The target is a bacterial 6-phosphogluconolactonase.

Target sequence: MFDWILLGVGADGHTASLFPGQTNYDDANLSLVAAHPESGQLRVSKTARVLEAAKRISYLVLGAGKADIVEEINSSPANVLPYPAAKIHAKAGLTEWYLDLDAAAKIA

Starting minibinder: QLLENPNAPAALRELARIGIHIDVDISPVDAPPVPPRPVLRSPNGPTIFIFDSKEEAAATLRARLEREIERLRRRARQ

A model of the two together, with the target as the first chain:
């Protein structure tokens, strides 16, 4: 399906337009329409199934505003957190994280 | 190019035409370069790369993406 997907991570743990508490990880569709939890703005996103089928996922997570979410994700098993960015990994492939020092301040 | 222009769907469509499927769902990063950094790995989790700056992280990811695209193009010709 995808050879490589590049993703960001919000300070709330969202990725793509998949938000905590809203995400159906078993959605069989290829895409979905999500409402942003604060603004209500509708956004189109790939489903978790599409993301997890990629051969490689790379998360690019930069800046001091991300240090708390990075620490939380790094310190907990992926399955216990409510964050799509913590749960979504390449199930048959590689998952990588690219951080700067500011984003990694609490884990480096 | 892809990391510097997240609204470059023509470039992504051209790669898809030759069998290379890549999605970029992040904002671009601008700024000057900085020196190298250590790499951390978790044995039971994802590989984590930590860079001195956001510019270095983005540039490294772009360079790795470009090398992988070329590798996939070579494999497609064989």
């Amino acid at each position: 399906m995808f050879d490589w997907i590049l993703l960001g991570v919000g300070a709330d743990g969202h990725t793509a337009s998949l938000f905590p508490g809203q995400t159906n990880y078993d959605d069989a569709n290829l895409s979905l329409v999500a409402a942003h939890p604060e603004s209500g703005q509708l956004r189109v996103s790939k489903t978790a199934r599409v993301l997890e089928a990629a051969k490689r996922i790379s998360y690019l997570v930069l800046g001091a505003g991300k240090a708390d979410i990075v620490e939380e994700i790094n310190s907990s098993p992926a399955n216990v957190l409510p964050y799509p960015a913590a749960k979504i990994h390449a199930k048959a492939g590689l998952t990588e994280w690219y951080l700067d020092l500011d984003a990694a301040a609490k884990i480096a | 190019q892809l990391l510097e222009n997240p609204n470059a769907p023509a470039a992504l469509r051209e790669l898809a035409r030759i069998g290379i499927h890549i999605d970029v769902d992040i904002s671009p990063v601008d700024a000057p370069p900085v020196p190298p950094r250590p790499v951390l790995r978790s044995p039971n989790g994802p590989t984590i790369f930590i860079f001195d700056s956001k510019e270095e992280a983005a540039a490294t990811l772009r360079a790795r993406l470009e090398r992988e695209i070329e590798r996939l193009r070579r494999r497609a010709r064989q």

All structures and binding outcomes described here were computed, not measured.

## Design 1: L61E

L61E, in the binder's second helix, reduced predicted binding, so the starting design remained the incumbent, the best so far. Binder Leu61 had rested against Leu6, Leu60 and Tyr98 of the target, and with glutamate there the complex could not be modelled reliably. A carboxylate is costly to bury among leucines and an aromatic ring, which probably accounts for the loss.

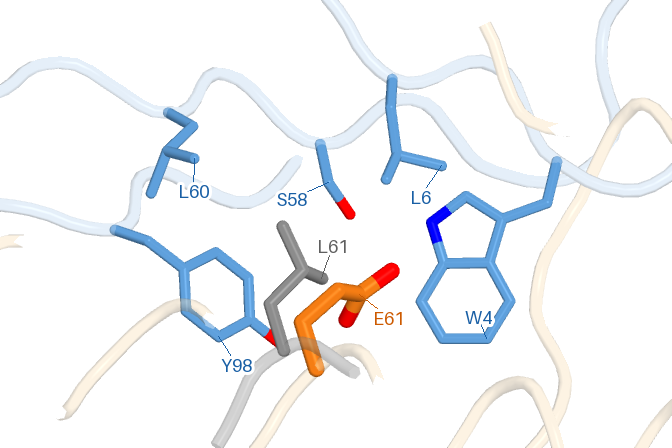
L61E laid onto the earlier pose, with the old side chain in gray, the new one in orange and target Trp4, Leu6, Ser58, Leu60 and Tyr98 in blue. Each close-up shows one of several predicted models, with close polar atoms joined by dashes; some don't hold up in repeat predictions, and the text doesn't count them.

## Design 2: R64M and L65Q

R64M and L65Q, further along that helix, together underperformed the incumbent in silico. Binder Arg64 had formed a salt bridge with target Glu96 and had both hydrogen-bonded to and leaned on Tyr98, while binder Leu65 covered target Trp4. The variant had no dependable placement. Methionine cannot reproduce arginine's polar contacts and glutamine is a poorer cover for an indole, so either substitution could have been responsible.

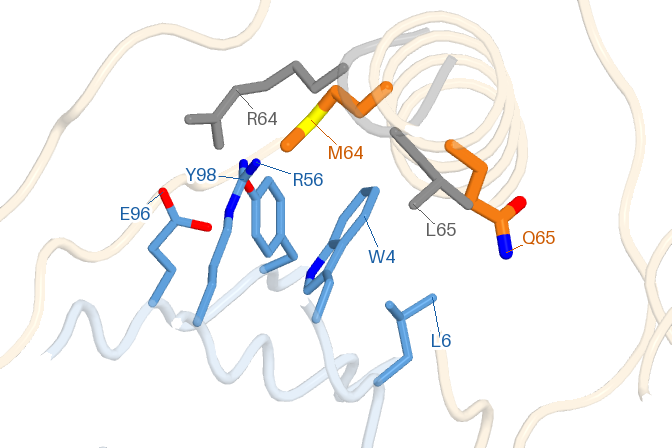
R64M and L65Q with target Trp4, Leu6, Arg56, Glu96 and Tyr98.

## Design 3: D23N and V29A

With D23N in the binder's first strand and V29A in the following loop, predicted binding was essentially unchanged, and the incumbent stayed. Binder Asn23 lost the aspartate's salt bridge to target Lys46 but kept its backbone hydrogen bonds to Trp4 and Leu6. Binder Val29 had only grazed target Leu62, and alanine made no lasting contact. The salt bridge appeared dispensable while the backbone pairing held.

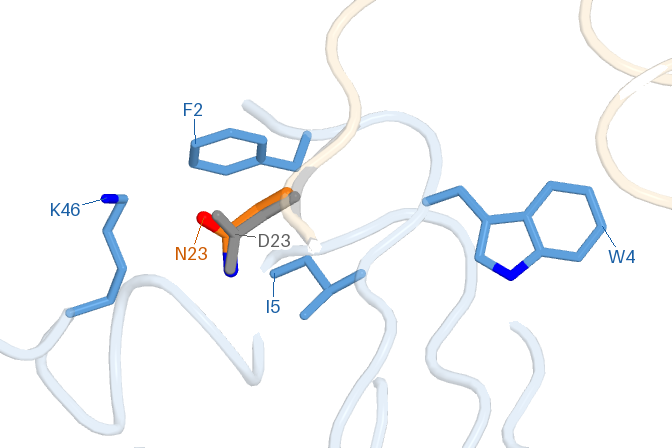
D23N with target Phe2, Trp4, Ile5 and Lys46.

## Design 4: F49I and E68D

F49I in the third strand and E68D in the second helix were predicted to be neutral as a pair and were not kept. Binder Ile49 retained the backbone bonds to target Trp97 and Leu99 and the packing on Tyr98, but no longer reached Glu96. Binder Asp68 stayed against target Trp4 and added a salt bridge to Arg56. Elsewhere, binder Gly19 gained backbone bonds to target Asp3 and Trp4, while binder Ile48 came away from target Trp97. Gains and losses may have cancelled.

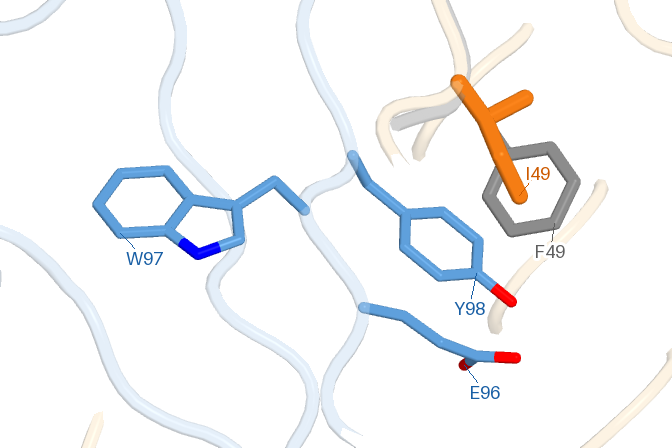
F49I with target Glu96, Trp97 and Tyr98.

## Design 5: K54W

The substitution K54W, early in the second helix, was predicted to be deleterious and was dropped. Binder Lys54 had lain against target Leu62 and Asp100, a setting suited to a flexible aliphatic stem with a positive tip. Tryptophan left the binding mode uncertain, perhaps because a rigid, uncharged ring fits that spot poorly.

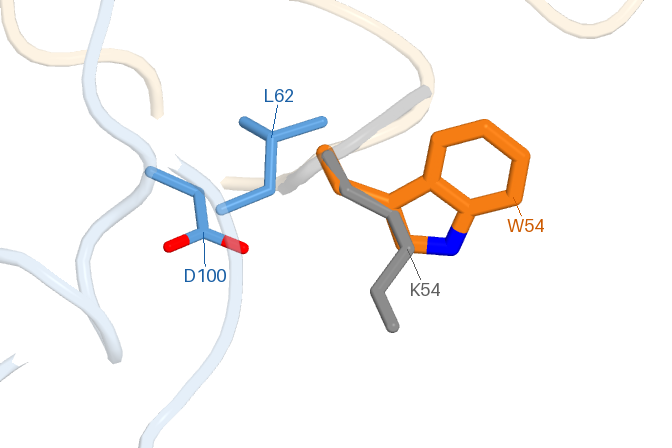
K54W with target Leu62 and Asp100.

## Design 6: P6L and F49Y

P6L, in a loop near the binder's N terminus, and F49Y together improved predicted binding, and this design became the incumbent. Binder residue 6 had no persistent contact with the target in either form. Binder Tyr49 did what phenylalanine had done, lying on target Glu96 and Tyr98 and pairing through its backbone with Trp97 and Leu99. The contacts did not explain the gain, and neither substitution can be credited alone.

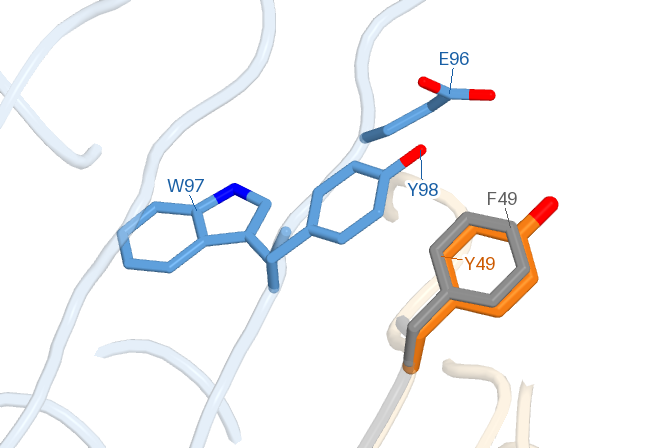
F49Y with target Glu96, Trp97 and Tyr98.

## Design 7: L65M

L65M made no appreciable difference to predicted binding, and the incumbent was retained. Binder Leu65 by now touched both Trp4 and Leu6 of the target, and methionine did the same, as suits a hydrophobic side chain of similar size. A backbone bond from binder Asp25 to target Gly8 disappeared without evident cost.

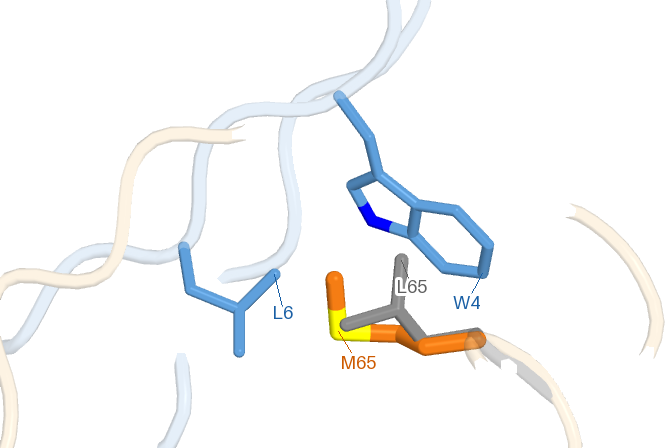
L65M with target Trp4 and Leu6.

## Design 8: D25N

D25N, in the loop after the first strand, performed about as well as the incumbent in silico and did not replace it. Binder Asn25 kept the backbone bond to target Leu6, lost the one to Gly8 and came to rest on Leu7, while binder Val24 left target Leu6. The negative charge here seemed to matter little.

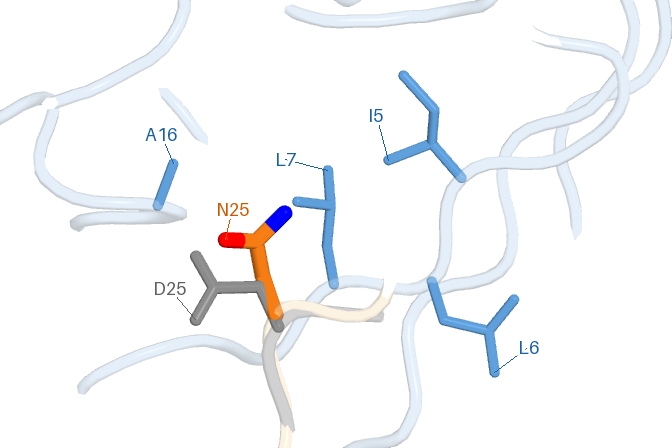
D25N with target Ile5, Leu6, Leu7 and Ala16.

## Design 9: I22L

With I22L, in the first strand, the modelled interface improved greatly, giving a new incumbent. Binder Ile22 had only brushed target Phe2, Trp4 and Leu6, whereas leucine settled against Leu6.

The neighbouring contacts changed too. Binder His21 gave up its hydrogen bonds to target Asp3 and gained packing on Ile5, binder Gly19 formed backbone bonds with target Asp3 and Trp4, and binder Asp23 left target Phe2. This suggests that the strand slid along its partner, perhaps because leucine, which branches further from the backbone, fitted better in the shifted position. The Gly19 bonds had also appeared in design 4 without net benefit, so they were probably not the whole explanation.

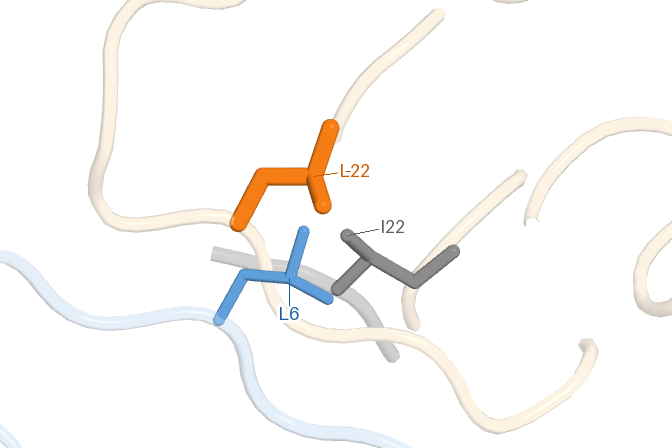
I22L with target Leu6, the old binder laid onto the new pose.

## Design 10: P38E and P43V

The combination of P38E in the second strand and P43V in the following loop outperformed the incumbent in silico and took its place. Neither proline had made steady contact with the target; binder Glu38 just reached target Ala108, and binder Val43 remained clear.

The other changes lay elsewhere: binder Val24, Arg37 and Ile48 gained packing on target Gly8, Leu101 and Trp97, respectively, while binder Arg64 lost its salt bridge to target Glu96. Proline restricts the backbone and lacks an amide hydrogen, so removing one or both may have let the binder seat itself better.

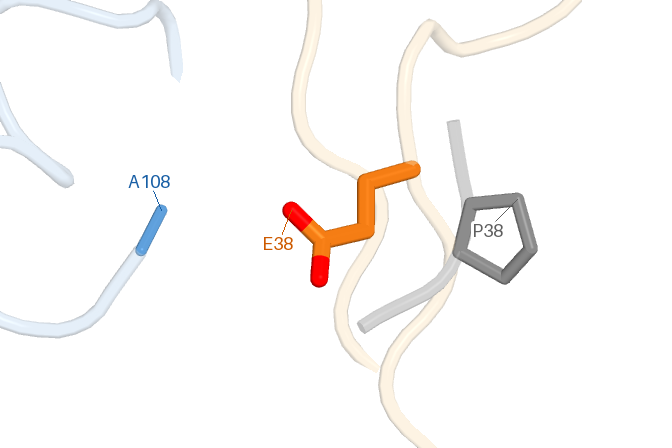
P38E with target Ala108.

## Design 11: H21L and S53H

Predicted binding was about the same after H21L and S53H, and neither was carried forward. In the incumbent, binder His21 held the backbone bonds to target Trp4 and Leu6 that binder Asp23 had originally made, and lay against target Phe2, Ile5 and Lys46. Leucine preserved all of this except the Lys46 contact. Binder residue 53, in a loop, only skimmed target Asp100 as either serine or histidine.

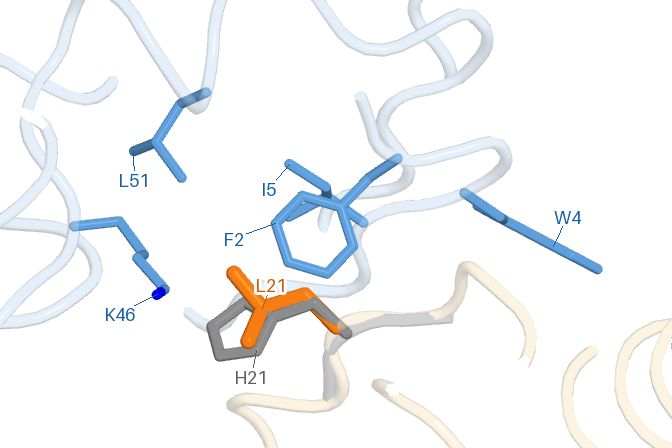
H21L with target Phe2, Trp4, Ile5, Lys46 and Leu51.

## Design 12: H21Y and Y49F

H21Y combined with Y49F was predicted to be neutral, leaving the incumbent in place. Binder Tyr21 kept the histidine's contacts and extended to target Leu51. Binder Phe49 kept its packing and backbone pairing but lacked the hydrogen bond that Tyr49 now made to target Glu96. Either that bond was worth little or the larger ring at position 21 offset its loss.

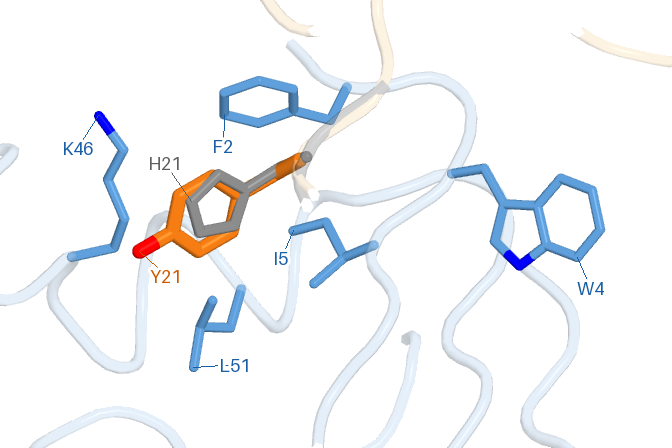
H21Y with target Phe2, Trp4, Ile5, Lys46 and Leu51.

## Design 13: I48L and F51L

The modelled interface deteriorated with I48L and F51L, both in the third strand, and the pair was discarded. Binder Leu48 still touched target Trp97 but lost Leu99. Binder Leu51 kept its backbone bonds to target Leu99 and Leu101 but lost the phenylalanine's packing on Tyr98. The bond from binder Tyr49 to target Glu96 also went. Hydrophobicity alone seemed insufficient along this strand, though the two substitutions could not be separated.

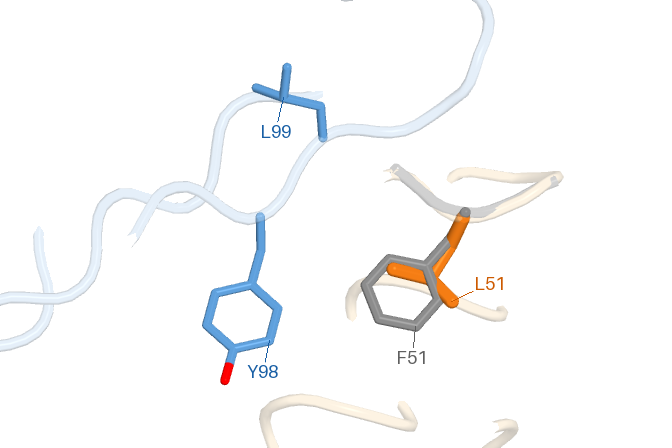
F51L with target Tyr98 and Leu99.

## Design 14: R64D and L65Y

R64D with L65Y reduced predicted binding, so the incumbent stood. Binder Asp64 replaced an unfavourable approach to target Arg56 with a salt bridge and touched Trp4, but gave up the arginine's hydrogen bond and packing with Tyr98. Binder Tyr65 met target Trp4 and Leu6 as leucine had, and binder Tyr49 lost its bond to target Glu96. The contacts with Tyr98 may have been worth more than charge complementarity, although the added bulk at position 65 could also have hurt.

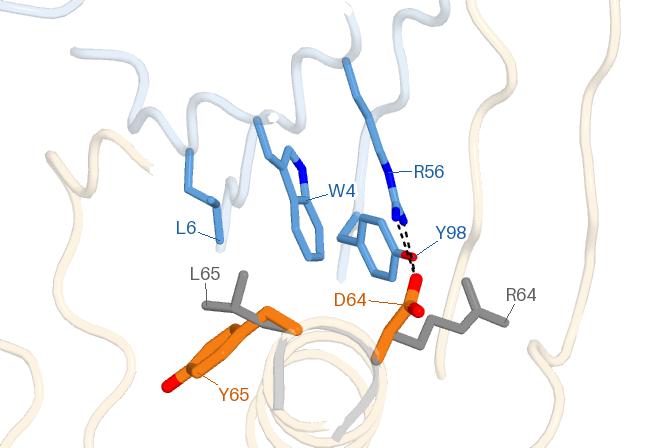
R64D and L65Y with target Trp4, Leu6, Arg56 and Tyr98.

## Design 15: Y49F and F51V

Y49F and F51V together underperformed the incumbent by a wide margin in silico and were not adopted. Binder Phe49 again lost only the hydrogen bond to target Glu96. Binder Val51 kept its backbone pairing but fell short of target Tyr98, and binder Arg37 came off target Leu101. Since Y49F had been tolerated in design 12, albeit with a different partner, the loss of the ring at position 51 was the likelier cause.

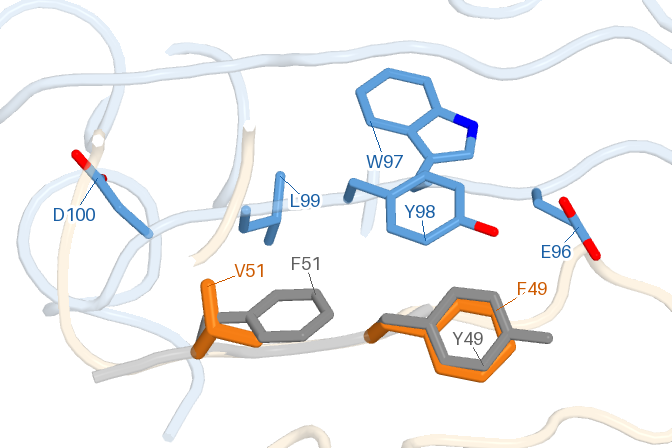
Y49F and F51V with target Glu96, Trp97, Tyr98, Leu99 and Asp100.

## Design 16: F51D

F51D was predicted to be deleterious, and the incumbent was kept. Binder Asp51 maintained the backbone bonds to target Leu99 and Leu101 but, like leucine and valine, failed to pack on Tyr98. Binder Arg37 and Tyr49 lost their contact with target Leu101 and hydrogen bond to Glu96, respectively. New contacts, from binder Arg41 to target Asn74 and binder Asp52 to target Leu101, did not compensate. This lone substitution showed that the side chain at position 51 mattered in the model, probably through its ring.

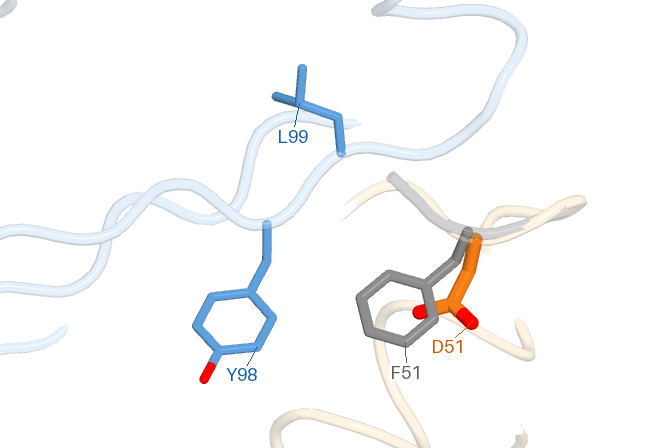
F51D with target Tyr98 and Leu99.

## Design 17: A8S

A8S, in a loop near the N terminus, left predicted binding much as it was and was not taken up. Binder residue 8 made no sustained contact with the target as alanine or serine, so the added hydroxyl had no partner there.

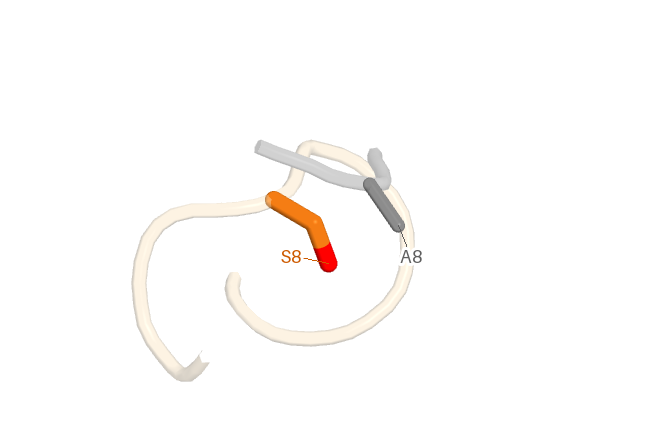
A8S, with no target residue close enough to be drawn.

## What the target wants from a binder

Design 10 was the best overall. It carried P6L, F49Y, I22L, P38E and P43V, had a confidently modelled interface and far outperformed the starting design in silico.

Final sequence: QLLENLNAPAALRELARIGIHLDVDISPVDAPPVPPREVLRSVNGPTIYIFDSKEEAAATLRARLEREIERLRRRARQ

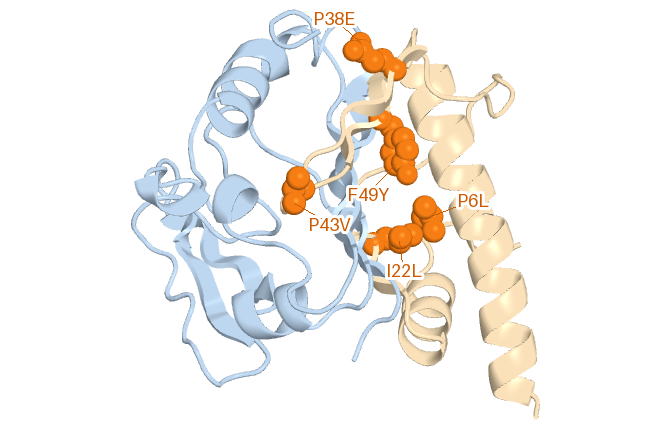
The whole final complex, with the target in pale blue, the binder in pale orange and the side chains that differ from the start as orange spheres.

The predictions favour a binder that pairs backbone to backbone with two target segments: binder residues 19 to 23 along target Asp3 to Leu6, and binder residues 47 to 51 along target Thr95 to Leu101. On the first, they favour leucine at binder position 22, against target Leu6, while position 21 tolerated histidine, leucine or tyrosine. On the second, they favour keeping binder Ile48 over target Trp97 and Leu99 and, above all, Phe51 against target Tyr98. Binder position 49 was more forgiving, with tyrosine in the best design.

In the binder's second helix, the predictions favour leucine at 61 and leucine or methionine at 65, covering the target's hydrophobic patch of Trp4, Leu6, Leu60 and Tyr98. They also favour keeping binder Lys54 beside target Leu62 and Asp100 and, less certainly, binder Arg64 on target Tyr98. Replacing the binder's prolines at 38 and 43 helped as a pair, probably indirectly.

The changes to avoid, on these predictions, are a negative charge at binder position 61, a smaller non-aromatic residue at 51 and tryptophan at 54. Salt bridges came and went without tracking predicted binding, so the models give little reason to trade close packing for one.